A nanobody against a barstar domain protein from Hymenobacter

The binder covers a patch of strands and loops on its target, a barstar domain-containing protein from Hymenobacter. This surface mixes aromatic rings, aliphatic side chains and positive charges. Every structure and binding effect described here is computed, and none is measured in a laboratory.

Target: MALDVYWKNYQTASKLGSIEIDTPLENLLYDFGQQVGFPVDPYGSTRLYPTQWERLIVMADSSGFPTQQLRHIQAAIPADQPQGILILEGD

Starting nanobody: QVQLQESGGGLVQAGGSLRLSCAASGTIFNIDLMGWYRQAPGKERELVAGIILETLIDYADSVKGRFTISRDNAKNTVYLQMNSLKPEDTAVYYCAVDKLPPDSPFDTERYWGQGTQVTVSS

The two are predicted to dock like this:
Amino acid sequence: MALDVYWKNYQTASKLGSIEIDTPLENLLYDFGQQVGFPVDPYGSTRLYPTQWERLIVMADSSGFPTQQLRHIQAAIPADQPQGILILEGD
Amino acid sequence: QVQLQESGGGLVQAGGSLRLSCAASGTIFNIDLMGWYRQAPGKERELVAGIILETLIDYADSVKGRFTISRDNAKNTVYLQMNSLKPEDTAVYYCAVDKLPPDSPFDTERYWGQGTQVTVSS
């Protein structure tokens, strides 16, 4: 089961990557949701600003959650396009 | 099933101002991207100003400093304040919204208004 992460702006949509849904990720997203003030359901759909994704990486690093895939997803955000959002889809 | 109704277009002299409004109705949840586009005769439709969710705003370089986009979520309405208008701003202006389906962001639906004419005379 994977959490898929997409990019969307006015012109394009693309897949940035995926993260395996496991208990550490569920715990991280629960804690993140408490910090940002809305639930982040790994089995549902969530919209995040790029700055909120950066906050997730900071929280992951602070709690000892491996950040490599989170940083790969961030690096996949198109650099030469208008602003956009990340869309997290779990199934 | 989103319906968009634009208003506020018209004829104005160069240096003047207009305020465009776009009211959204119908099934209006999960609208993440709202924007104004324009199309001059013989040209492709271009993004003029956009607002993503509540706070991410982008403008075409040709309108920065002159145009301001805003939204009123209680009224499901987006506005474009157009100041210091130039003849080059003459176009049909279209409101657009993107609605994301629950299962796939690649299947986004974009809904358009009918357009409102803005004509800037010299």

Numbering is sequential along each chain, not by an antibody scheme. Mutations are always in the binder. Each variant is built on and compared with the reference, the best design so far, initially the starting nanobody.

Binder I52 in CDR2 packs against target Y10, G84 and I85, and F106 in CDR3 against Y6, A13 and S14. If I52V and F106W were the only changes, would binding stay the same?

Prediction: No, it would decrease. No reliable pose emerges. Valine may underfill one site, or tryptophan crowd the other.

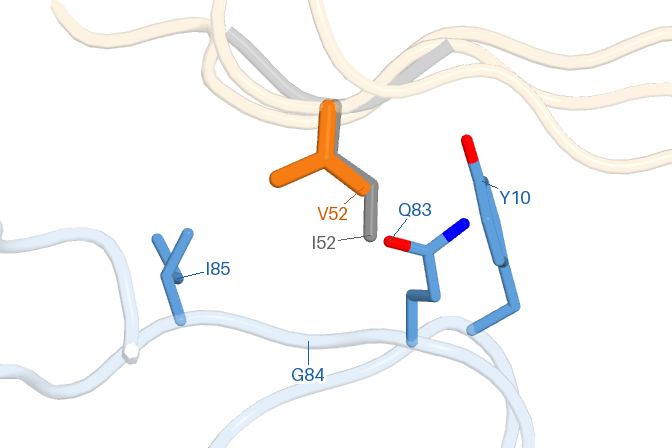
I52V on the earlier design's pose near target Y10, G84 and I85, with the old side chain gray, the new orange and target residues blue. Only one of the repeated predictions is pictured each time, with dashes for its possible hydrogen bonds; only those that persist from model to model count as bonds in the text.

In CDR1, D32 forms a salt bridge with target R47, while G50 in CDR2 grazes target Y10. Is D32Y with G50S favourable or unfavourable for binding?

Prediction: Unfavourable. The binder's placement becomes uncertain. Tyrosine cannot supply the charge that pairs with R47, a plausible cause, though the serine may contribute.

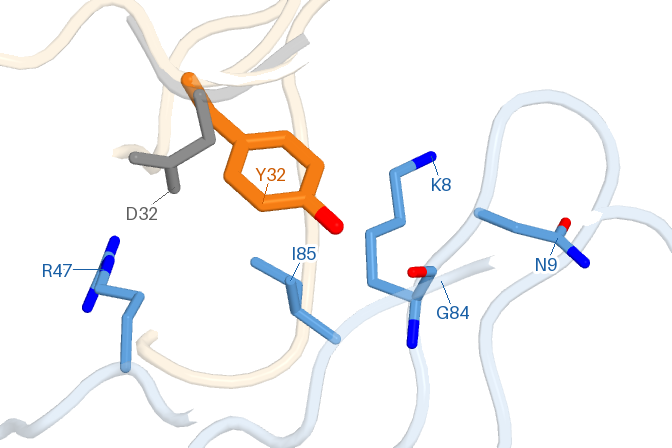
D32Y laid onto the earlier pose, near target K8, R47 and I85.

L33 in CDR1 lies against target K8, N9 and Y10, and L53 in CDR2 against R47, Y49 and I85. Do L33Y and L53E together favour binding or disfavour it?

Prediction: They disfavour it, leaving no dependable pose. Glutamate might seem to suit R47, but burying a charge beside Y49 and I85 is probably costly. Tyrosine may also be too bulky.

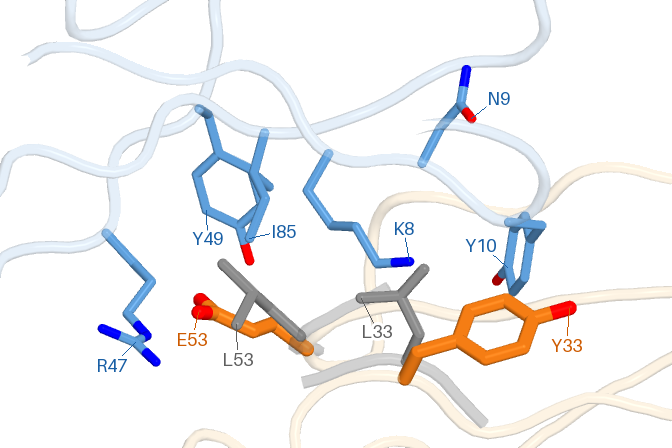
L53E and L33Y on the earlier pose, near target K8, Y10, R47 and Y49.

D58 in CDR2 only brushes target P82 and Q83, and T108 in CDR3 rests on K8. With D58N and T108Y, would the binder hold on more firmly?

Prediction: Yes, more firmly, and this variant becomes the reference. N58 packs on Q83 and Y108 on K8. Binder D98 gains packing on K8, while L100 leaves K8 and I87. A ring offers lysine's long chain a broad surface, which may help, but neither mutation is tested alone.

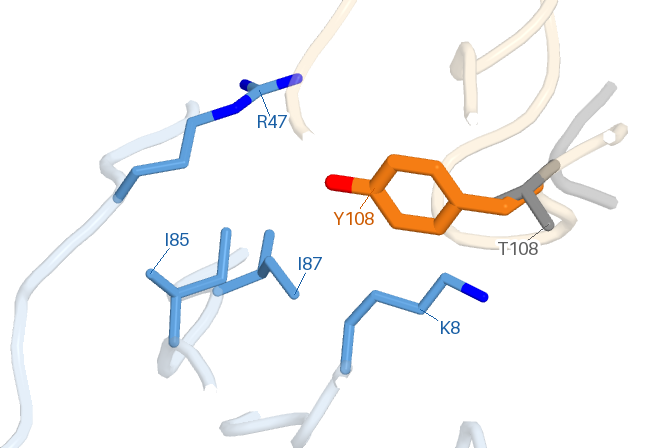
T108Y beside target K8, R47, I85 and I87.

D32 still pairs with target R47, and T55 in CDR2 hydrogen-bonds to Y49. How do D32N and T55N alter the interaction?

Prediction: It is greatly diminished, and the pose is unresolved. Asparagine keeps aspartate's shape without its charge, again suggesting that the salt bridge matters, although T55N could share the blame.

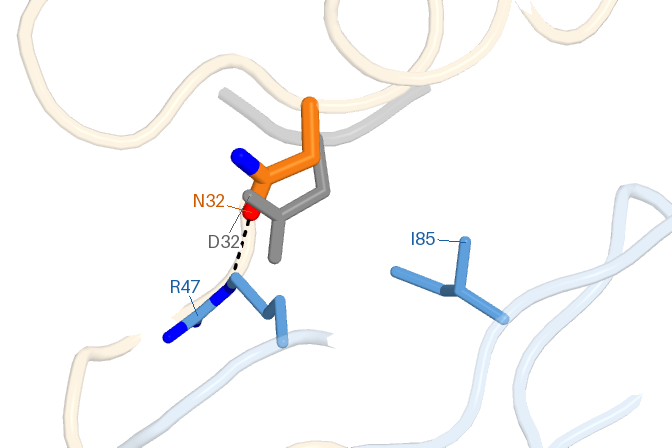
D32N near target R47 and I85.

N30 in CDR1 skims target R47, while L53 packs on R47, Y49 and I85. Do N30S and L53G affect binding?

Prediction: They seem to: binding weakens sharply, with no trustworthy pose. Glycine removes the whole leucine side chain, a likelier cause than changing the peripheral N30.

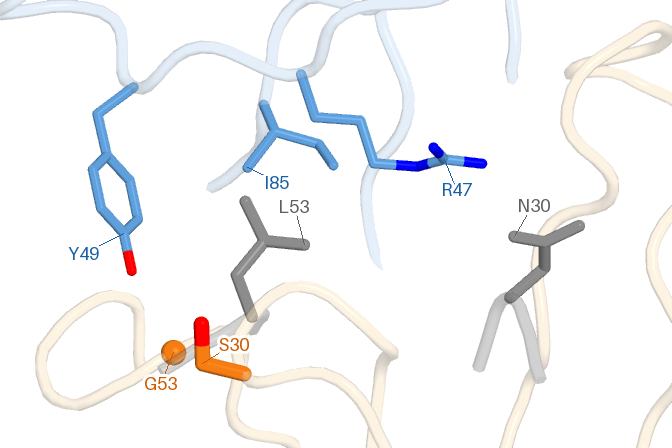
L53G and N30S near target R47, Y49 and I85.

L56 in CDR2 covers target Y49, Q83 and G84, and F106 touches Y6 and A13. With L56A and F106Y, would binding remain the same?

Prediction: No, it would fall steeply. The complex has no well-defined arrangement. Alanine gives up hydrophobic surface, and tyrosine's hydroxyl may fit poorly.

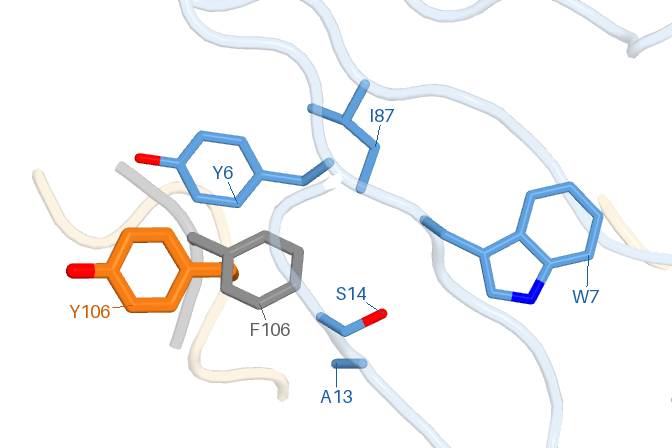
F106Y near target Y6, A13 and S14.

F106 sits on target Y6 and A13. R110 in CDR3 hydrogen-bonds to the backbone of Y10, but lies near the like charge of K8. Is F106L with R110Y favourable or unfavourable?

Prediction: Unfavourable. L106 packs on Y6 and S14, Y110 scarcely reaches Y10, and D98 stops packing on K8. Relief from repulsion apparently does not repay the lost ring and hydrogen bond.

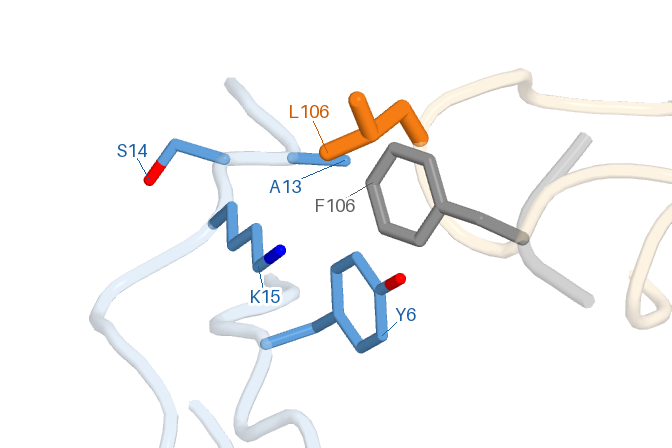
F106L near target Y6, A13 and S14, with the old binder laid onto the new pose.

T55 hydrogen-bonds to target Y49, including a backbone bond, and D98 in CDR3 packs on and pairs with K8. Do T55R and D98E favour binding or disfavour it?

Prediction: They favour it, and both enter the reference. R55 keeps the backbone bond and packs on Y49, as arginine often does on aromatic rings. E98 retains the salt bridge, while R110 loses both its bond to Y10 and its closeness to K8. Either longer side chain could explain the gain.

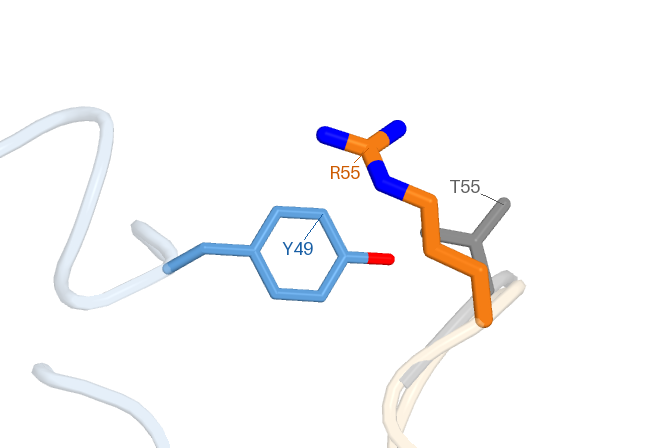
T55R beside target Y49.

L53 spans target R47, Y49 and I85, and R55 lies along Y49. With L53G and R55V, would the binder grip more firmly?

Prediction: No, far less firmly, and no convincing pose remains. Both mutations strip material from around Y49. L53G now appears in weaker variants with different partners, which points toward the missing leucine.

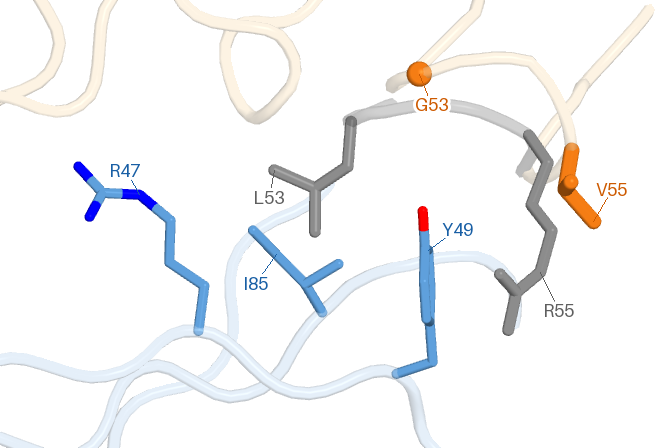
R55V and L53G on the earlier pose, near target R47, Y49 and I85.

I51 in CDR2 makes a backbone hydrogen bond to target Y10, and Y108 now packs on both K8 and I87. How do I51L and Y108R alter the interaction?

Prediction: It is greatly diminished. L51 keeps its bond. R108 bonds to the backbone of N9 but puts positive charge beside K8, a likely penalty. L100 returns to K8 and I87, and R55 loses its backbone bond.

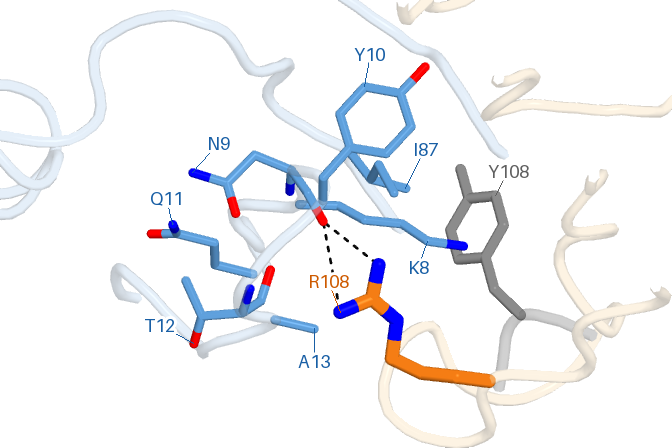
Y108R near target K8, N9 and I87.

N30 is at the fringe of target R47, and Y108 lies over K8 and I87. Do N30D and Y108L affect binding?

Prediction: Apparently so: binding weakens greatly. D30 finds no stable partner. L108 touches K8 but not I87, and L100 again moves onto both. Hydrophobicity alone seems not to replace tyrosine, though N30D may also cost something.

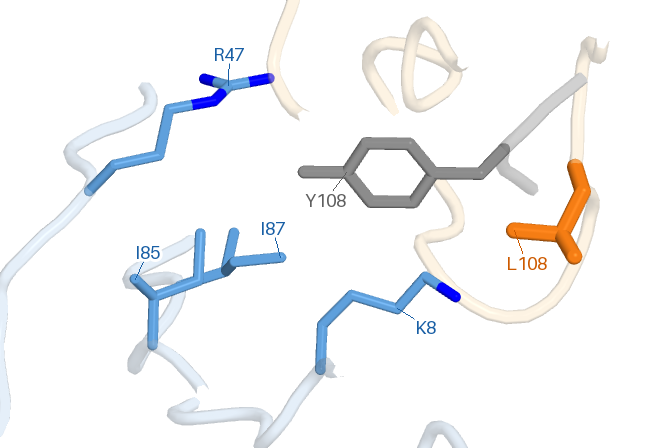
Y108L near target K8 and I87.

L56 packs on target Y49, Q83 and G84, and P105 in CDR3 now touches E89. With L56I and P105A, would binding be unchanged?

Prediction: No, it would increase, making this the reference. I56 keeps the same partners, A105 reaches Y6 as well as E89, and R55 gives up its backbone bond. Replacing proline may let the loop settle, but these small contact changes do not clearly explain the gain.

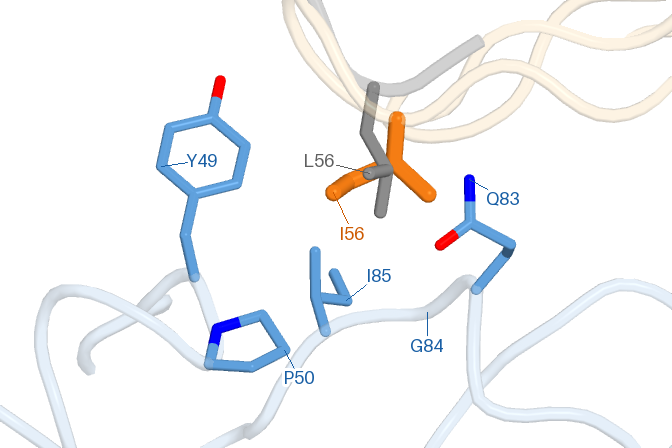
L56I beside target Y49, Q83 and G84.

L33 rests on target K8 and Y10, and Y108 on K8 and I87. Is L33I with Y108S favourable or unfavourable?

Prediction: Strongly unfavourable. I33 keeps both partners, whereas S108 hardly reaches K8. A backbone bond to Y10 shifts from binder M34 to G50, and L100 contacts K8 and R47. The missing ring is the likelier cause.

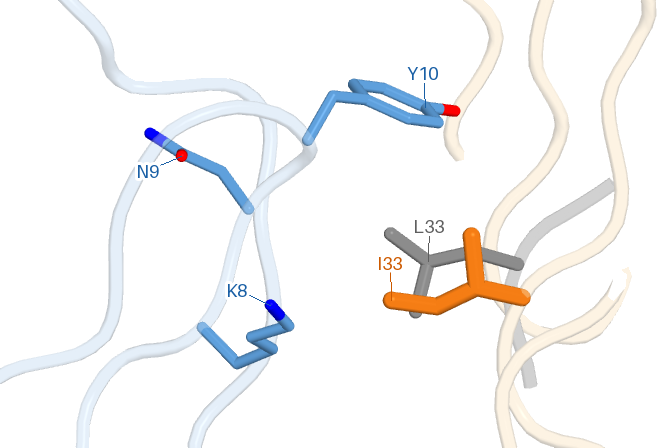
L33I beside target K8, N9 and Y10.

I51 bonds through the backbone to target Y10, and L53 packs on R47, Y49 and I85. Do I51V and L53S favour binding or disfavour it?

Prediction: They strongly disfavour it, and the pose is uncertain. Valine can in principle keep a backbone bond, so suspicion falls on small, polar serine at a hydrophobic site.

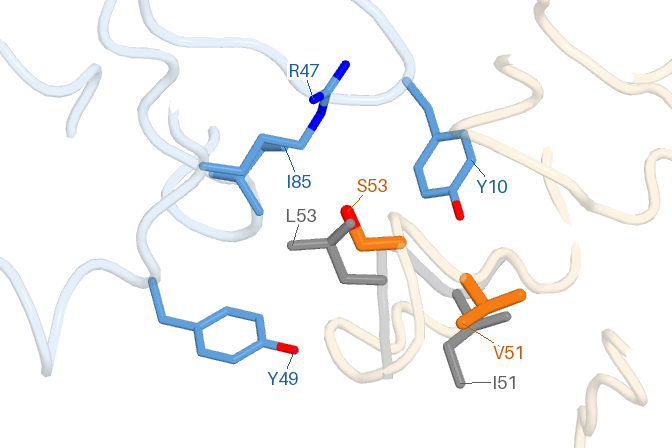
L53S and I51V near target Y10, R47, Y49 and I85.

L33 contacts target K8 and Y10, and F106 contacts Y6, A13 and S14. With L33R and F106P, would the binder hold on more firmly?

Prediction: No, much less firmly, with no credible pose. Arginine could repel K8, while proline removes the aromatic ring and constrains the loop.

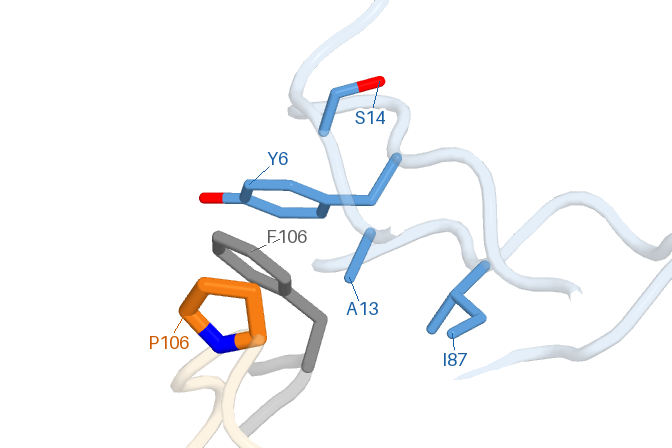
F106P on the earlier pose, near target Y6, A13 and S14.

The best design overall carries T55R, L56I, D58N, D98E, P105A and T108Y. Its modelled interface is confident, and it is predicted to bind far better than the start.

Final nanobody: QVQLQESGGGLVQAGGSLRLSCAASGTIFNIDLMGWYRQAPGKERELVAGIILERIINYADSVKGRFTISRDNAKNTVYLQMNSLKPEDTAVYYCAVEKLPPDSAFDYERYWGQGTQVTVSS

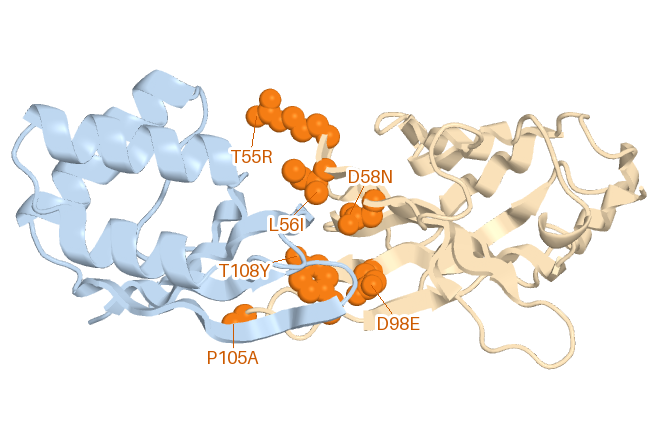
The final complex, with the target pale blue, the binder pale orange and side chains that differ from the start as orange spheres.

What does this target want from a binder? Mutations come in pairs, so preferences at single positions are inferences. The predictions favour acidic partners for its positive charges: binder D32 for target R47, and E98 for K8. They favour aromatic rings in CDR3, with Y108 over K8 and I87, and F106 against Y6, A13 and S14.

They also favour aliphatic side chains at 33 and 52 around target Y10, and at 53 and 56 around Y49, with R55 along that ring and a small A105 by Y6 and E89. Backbone hydrogen bonds from binder M34 and I51 to Y10, E54 to Y49 and I57 to Q83 complete the interface.

The predictions argue against neutralising D32, making L53 small or polar, trimming position 56 to alanine, replacing F106 or Y108, and placing positive charge beside target K8.